Changing a minibinder against the endoribonuclease YbeY

The site on this Spirochaetales YbeY posed a mixed chemical problem. Aromatic and aliphatic side chains lay beside acidic and basic groups and an exposed strand edge, so a binder had to cover greasy surface without stranding polar atoms. The structures and outcomes reported here were all computed, not measured.

Target sequence: MNSVEISVQGVDPPDWMGKAESFAGAVLSELGKEGWELSILLCGDSFIRSLNAQYRGKDAPTDVLSFEQGQWYVSEEGDRRFLAGDVVISLETLGRTCADLGIHEDEELKRLILHGILHLSGFDHDESDPRGEMLEYQESLLKKFSEVHLL

Starting binder, 92 residues: MSEEEQFLAFPLGHPKLRKIAEVLKEQFKDELDLSVEDYVIIIVKEDGKYRVTIQAGDEKREKVFTEEELSELLEKHGLSLKDLVPVKVRDR

Co-folded model of the target and the binder:
């Protein structure tokens, strides 16, 4: 069983948090993950800008940051769990990017969640993936979930 | 030589990380009016010291601990520095 928790920092909790949680769980199942513990944090530009500056040295907001921990442990109940990490999304940057590019927020929100999950599962689109296979896989997954609507 | 190890603790995460977050939160209770579950603990190890930041909404406070100070604090609560899990951070 995978565990997904969604929380907020500095924003009002959206009414769609439950749908986003279910979507992330479905993505983990599609990827064949078991025992994952994933956190998704929804926030504004101020909070994510602070994280971006502290962890990446960039004093600017961004739409998503992924914090990979990637460690197996044994729970108090004796189950093997995977501490995957956290996906942090700025709803303000998401909204602005979608407005600027003329794209749908629902699709982009799904894309950011998928992107974060893929990073936490070990995918990358730099030296370890020079041909962009992660981004191709991301878009194929997004297509599989095109009938799922969060917003 | 400057090497940074970075850690992140939410109050709702792994049980030991949550307990670490609660112990560290108490170090700031006289500086912030903190509610449970609305904060993030940021820990950066550099040159044998730990810079611990608590961020609750737009409020941010920071304290620096030596490795010995932080280890002793955690040990009093049945925890260890080994319970911290480093993070790798990526954007898009």
């Amino acid at each position: 069983m995978n565990s997904v928790e969604i929380s907020v920092q500095g924003v009002d909790p959206p009414d769609w948090m439950g749908k986003a949680e279910s979507f992330a769980g479905a993505v983990l199942s599609e990827l064949g993950k078991e025992g994952w513990e994933l956190s998704i944090l929804l926030c504004g530009d101020s909070f994510i800008r602070s994280l971006n500056a502290q962890y990446r040295g960039k004093d600017a907001p961004t739409d998503v940051l992924s914090f990979e921990q990637g460690q197996w442990y044994v729970s108090e109940e004796g189950d093997r769990r995977f501490l995957a990490g956290d996906v942090v999304i700025s709803l303000e940057t998401l909204g602005r990017t979608c407005a600027d590019l003329g794209i749908h927020e629902d699709e982009e929100l799904k894309r950011l969640i998928l992107h974060g999950i893929l990073h936490l599962s070990g995918f990358d689109h730099d030296e370890s993936d020079p041909r962009g296979e992660m981004l191709e896989y991301q878009e194929s997954l997004l297509k599989k979930f095109s009938e799922v609507h969060l917003l | 030589m400057s090497e940074e190890e970075q850690f992140l603790a939410f109050p709702l995460g792994h049980p030991k990380l949550r307990k670490i977050a609660e112990v560290l939160k108490e170090q700031f209770k006289d500086e912030l009016d903190l509610s449970v579950e609305d904060y993030v603990i940021i820990i950066v190890k550099e040159d044998g010291k730990y810079r611990v930041t608590i961020q609750a909404g737009d409020e941010k406070r920071e304290k620096v601990f030596t490795e010995e100070e932080l280890s002793e604090l955690l040990e009093k609560h049945g925890l260890s520095l080994k319970d911290l899990v480093p993070v790798k951070v990526r954007d898009r």

At the outset, the binder's early loop and second strand lay against the target's L41, F47, L51, Y55 and F67. Its C-terminal strand paired with the target's S66 and E68 and ended in charged residues. Every change was made in the binder, on the best design so far, called the parent.

Design 1 carried L8Q, L12F, I42A and V85L, and was predicted to bind more tightly than the starting binder. In the early loop, L12 had hardly reached the target, whereas F12 lay against its L41, F47, D86 and V88. Q8 traded packing on the target's Y55 and F67 for hydrogen bonds to Q69 and D86. A42 gave up the target's L51, which the binder's F10 now reached, and L85 kept only Q69. Burial of the new ring was a plausible source of the gain, though no change was isolated. This became the parent.

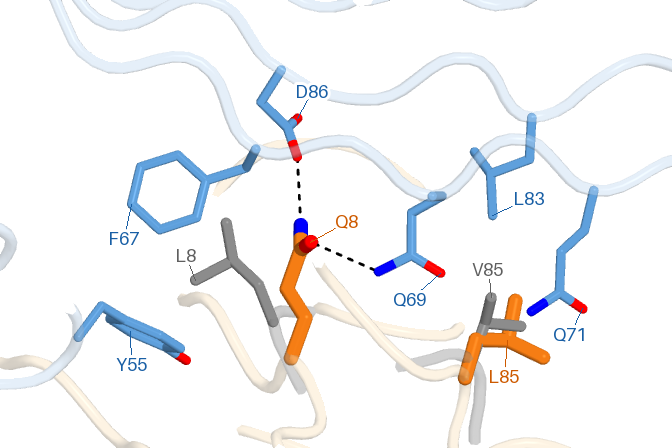
L8Q and V85L near the target's Y55, F67, Q69 and D86, with old side chains gray, new ones orange and target residues blue. Each close-up shows one of several predicted models, with close polar atoms joined by dashes; the discussion ignores those that don't recur across predictions.

Design 2 carried Q6T, Q55S and V87H, which likely diminished binding greatly, according to the model. T6 lost a hydrogen bond to the backbone of the target's Y55. H87 left that ring and bonded to the target's Q69, while S55 replaced packing on the target's Q54 with a hydrogen bond. The new polar contacts apparently did not repay the looser hold on the tyrosine.

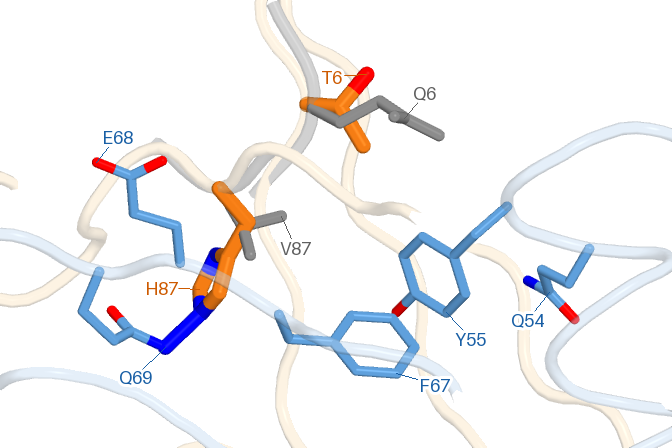
V87H and Q6T beside the target's Q54, Y55, F67 and Q69.

Design 3 carried H14K alone and was expected to bind less tightly. The loop histidine had rested on the target's L83, and the lysine left it for a salt bridge with D86. An exposed ion pair competes with water and may have been worth less than the packing.

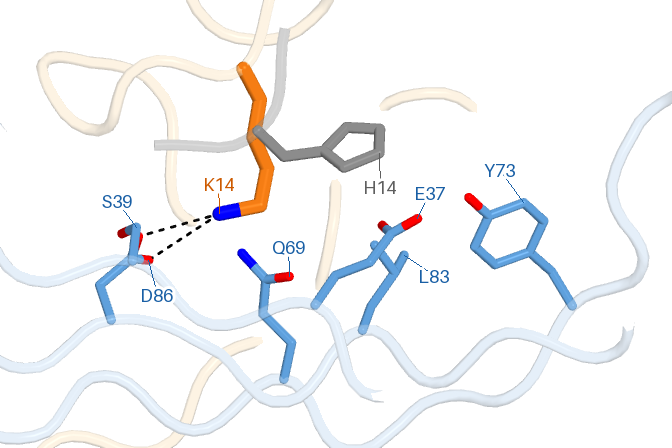
H14K near the target's L83 and D86.

Design 4 carried A9I, V87N and K88V, and its predicted affinity stood far below the parent's. No reliable pose emerged, so new contacts could not be read. In the parent, V87 had covered the target's Y55 and F67, K88 had paired backbones with E68, and A9 had only brushed Y55. Placing a polar asparagine against aromatic rings was one possible cause.

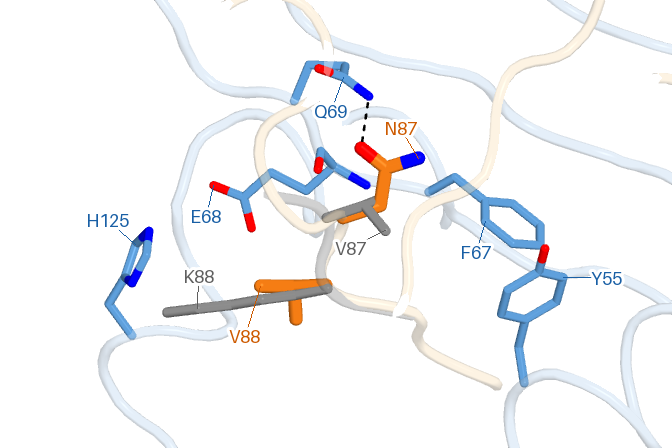
V87N and K88V with the target's Y55, F67 and E68.

Design 5 carried A9S, F10Y and G57A, and its modelled complex was weaker than the parent's. Y10 hydrogen-bonded to the target's D86 but left L51, which F10 had covered. S9 gained a backbone bond to the target's Y55, and position 57 stayed clear of the interface. The hydroxyl may have drawn the ring away from the hydrophobic helix face.

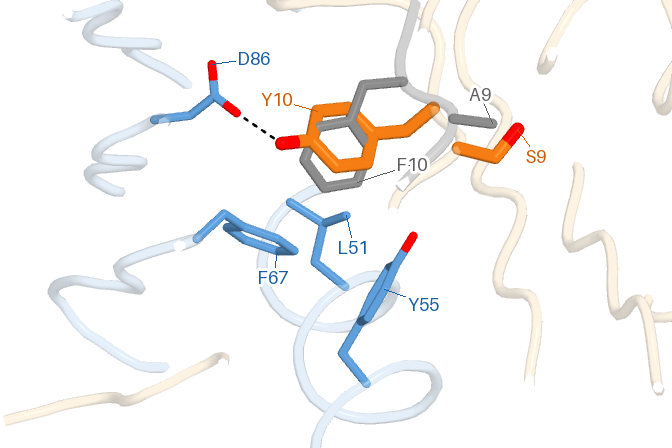
F10Y and A9S among the target's L51, Y55, F67 and D86.

Design 6 carried P11Y, which the model suggested would diminish binding. The proline had grazed the target's F47, and the tyrosine found no lasting partner. Contacts explained little here, but proline restricts the backbone and may have held the loop in shape between F10 and F12.

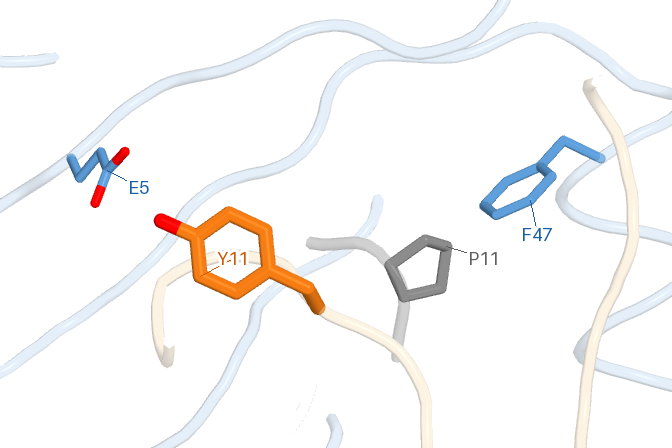
P11Y near the target's E5 and F47.

Design 7 carried L17I, R18M, E37R and I41Q, and was expected to bind much less tightly. The first three positions had little target contact before or after. In the second strand, position 41 lost its backbone bond to the target's Y55, and the glutamine reached S50 and Q54 instead. The binder's F12 and V40 both came off the target's F47, suggesting that the hydrophobic contact had shifted.

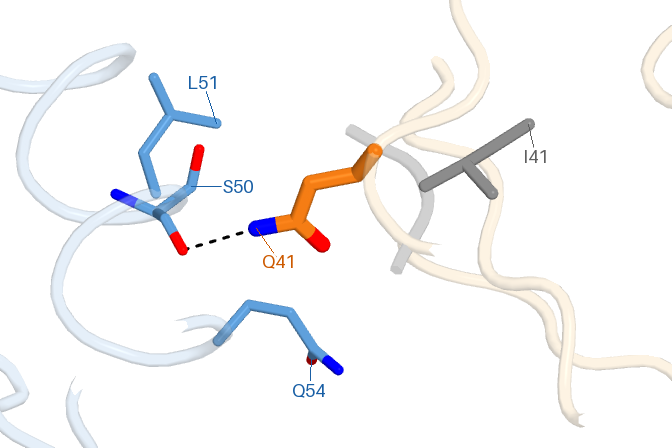
I41Q beside the target's S50, L51 and Q54.

Design 8 carried A9G, V87L, R90L and D91E, and its computed affinity fell far below the parent's. L90 kept the backbone pairing with the target's S66 but lost the arginine's salt bridges to E68 and D124 and its hydrogen bond to H125. E91 added a salt bridge to the target's K58, G9 bonded to Y55 through its backbone, and L87 packed much as valine had. Removing a positive charge from an acidic neighbourhood seemed the likeliest cost.

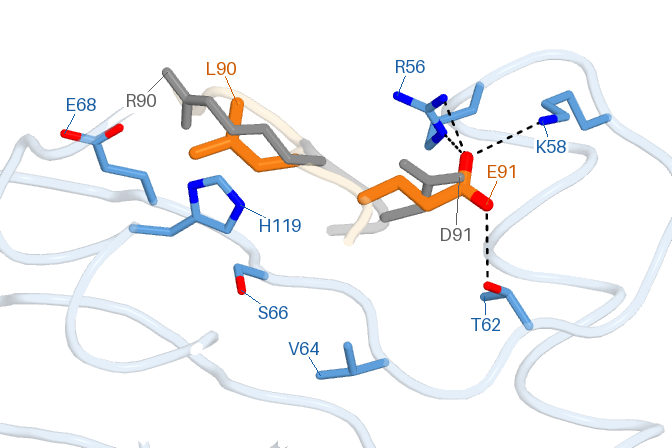
R90L and D91E near the target's R56, K58, S66, E68 and H119.

Design 9 carried F10M alone, and its complex was predicted to be tighter than the parent's. Methionine kept the target's L51 and Y55 but released F67. The binder's Q8 then packed on that ring, and F12 extended to the target's L51. A flexible nonpolar chain probably shared the space with F12 better than a second ring did. This became the parent.

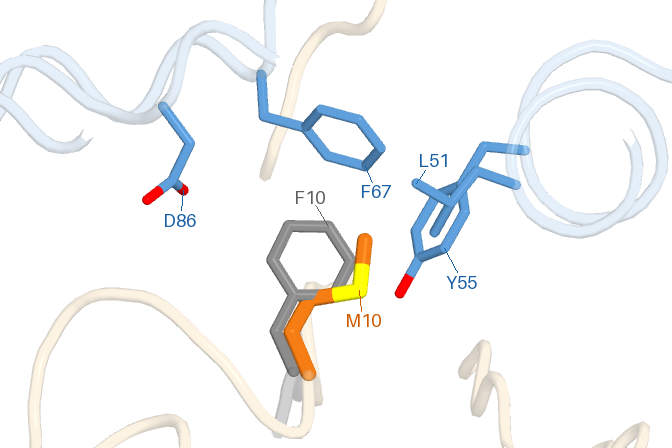
F10M among the target's L51, Y55, F67 and D86.

Design 10 carried G13L, V40M and V89E, which by the model's account likely diminished binding sharply. The complex could not be placed with confidence. V89 had nestled among the target's Y55, R56, L65 and F67, where a carboxylate would be costly to bury despite the arginine. V40 had fitted against the target's F47, S50, L51 and Q54, and G13 had skirted S39 and D86, so crowding was also possible.

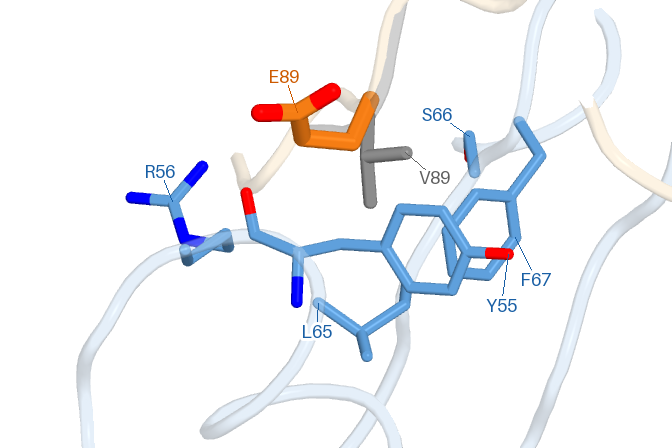
V89E with the target's Y55, R56, L65 and F67.

Design 11 carried H14K, V23I and R61K, and was expected to bind more tightly. Unlike in design 3, K14 made the salt bridge to the target's D86 while staying on L83. M10 gained the target's F47 and a backbone bond to Y55, and F12 gained F67, although Q8 lost its contacts. Positions 23 and 61 had no steady target contact. The lysine's value may have depended on the loop now containing M10, but indirect effects of the other two changes could not be excluded. This became the parent.

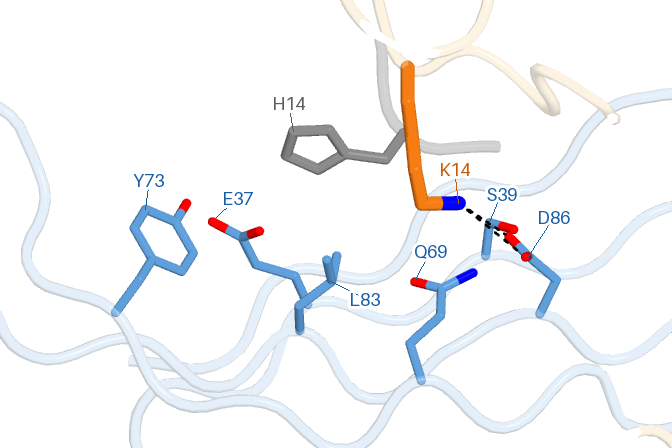
H14K beside the target's Y73, L83 and D86.

Design 12 carried A9L, M10K, F12N and D91T, and its predicted affinity stood far below the parent's. K10 abandoned the target's F47, L51 and Y55 for S39 and D86, displacing K14 as the acid's partner. N12 kept none of the phenylalanine's packing, and L9 lost the backbone bond to the target's Y55. T91 exchanged a salt bridge with the target's R56 for hydrogen bonds to T62, V64 and H119. These polar contacts apparently could not make up for the uncovered hydrophobic surface.

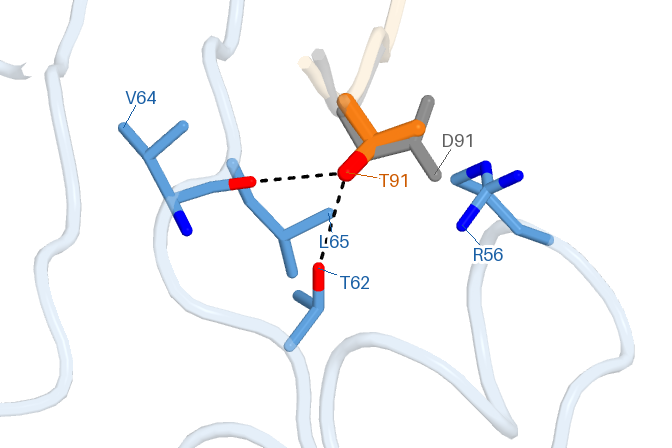
D91T near the target's R56, T62 and V64.

Design 13 carried A42Q alone, and its modelled complex was much weaker than the parent's. Alanine had sat against the target's Q54 and Y55. Glutamine stayed on the tyrosine and bonded to the backbone of Q54, but the binder's A9 and M10 lost their backbone bonds to Y55, and T53 lost its bond to Q54. The longer polar chain probably disturbed a close fit.

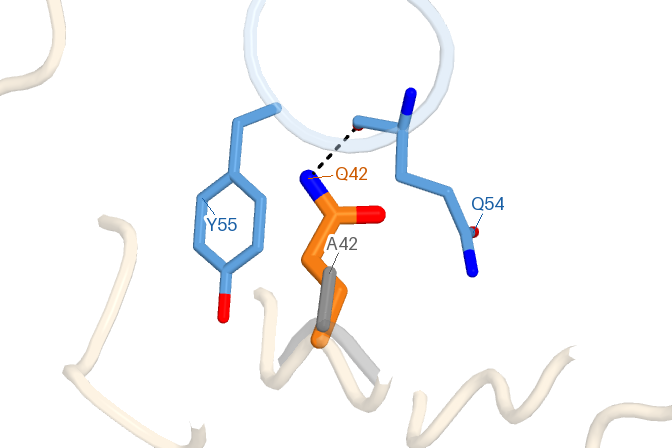
A42Q against the target's Q54 and Y55.

Design 14 carried F12L, Q55I and R90S, which the model indicated would greatly diminish binding. L12 retained only the target's D86, and M10 slipped off F47 and L51. I55 moved from the target's Q54 to F47, while S90 kept its backbone pairing but lost the salt bridge to E68. Both the missing ring and the missing charge could have contributed.

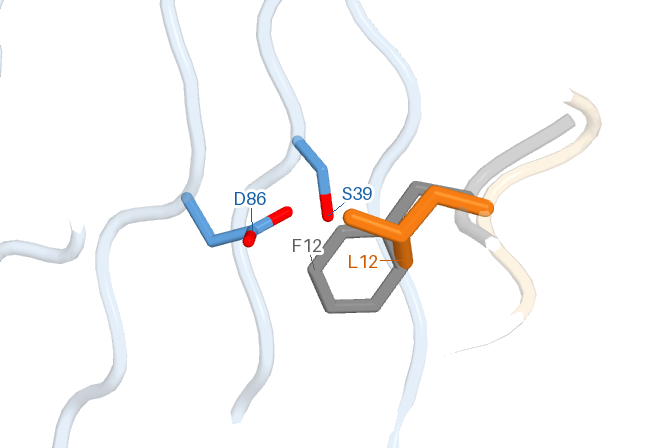
F12L near the target's S39 and D86, with the old binder laid onto the new pose.

Design 15 carried M10A, F12L and P86R, and was expected to bind far less tightly. A10 only skimmed the target's Y55, L12 held only L41, and K14 lost its salt bridge. R86 remained as peripheral as the proline had been. Shrinking both loop side chains presumably left the hydrophobic patch underfilled.

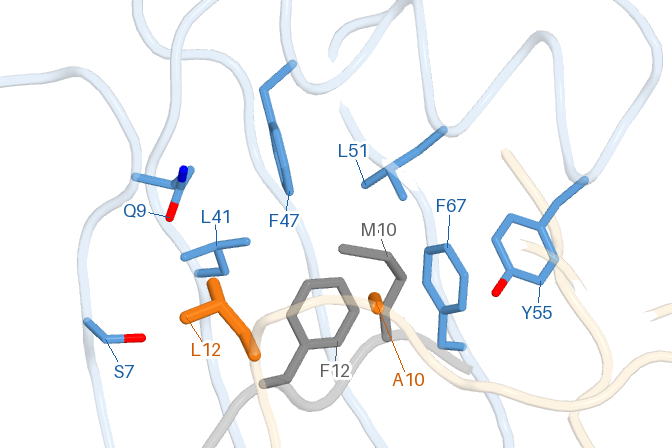
F12L and M10A facing the target's L41, F47, L51, Y55 and F67.

Design 16 carried Q55A, and its computed affinity stood about level with the parent's. Alanine in the third strand still touched the target's Q54, and the binder's K60 supplied a hydrogen bond in place of the glutamine's. That bond seemed replaceable, hinting that losing this glutamine was not the main trouble in designs 2 and 14. The parent was kept.

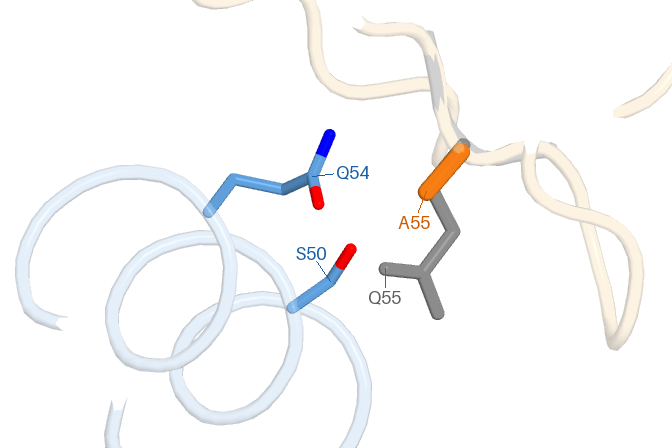
Q55A beside the target's S50 and Q54.

The best overall was design 11, carrying L8Q, F10M, L12F, H14K, V23I, I42A, R61K and V85L. It had a confidently modelled interface and was predicted to bind far better than the starting binder.

Final sequence: MSEEEQFQAMPFGKPKLRKIAEILKEQFKDELDLSVEDYVIAIVKEDGKYRVTIQAGDEKKEKVFTEEELSELLEKHGLSLKDLLPVKVRDR

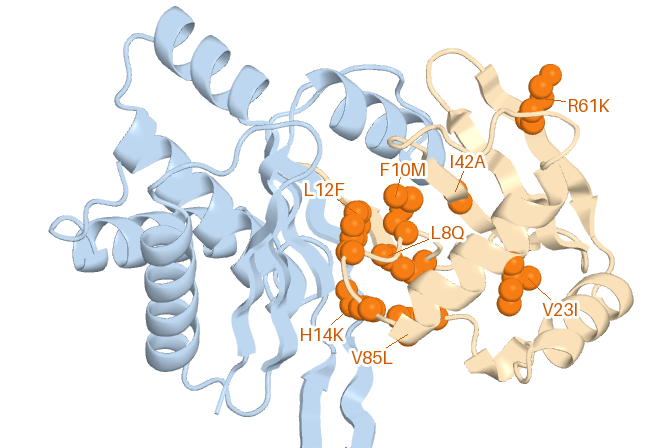
The final complex, with the target pale blue, the binder pale orange and side chains that differ from the start as orange spheres.

The predictions favored a binder that filled the target's L41, F47, L51, Y55, F67 and V88 surface, using an aromatic ring at position 12 and a flexible nonpolar chain at 10, with proline between them. They favored alanine over glutamine at 42, and the best design kept valines at 40, 87 and 89 and hydrogen bonds to the target's Y55 from Q6 and the backbones of 9, 10 and 41. Lysine at 14 was favored only when it both reached the target's D86 and stayed on L83.

At the binder's C-terminus, the favored designs retained backbone pairing with the target's S66 and E68, along with complementary charges: R90 to the target's E68, D91 to R56, and R92 to D63 and E108. Binder position 55 tolerated alanine. The patterns to avoid, mostly inferred from combined changes, were smaller or polar replacements for M10 and F12, loss of the charge at 90, and trading hydrophobic packing for new polar contacts.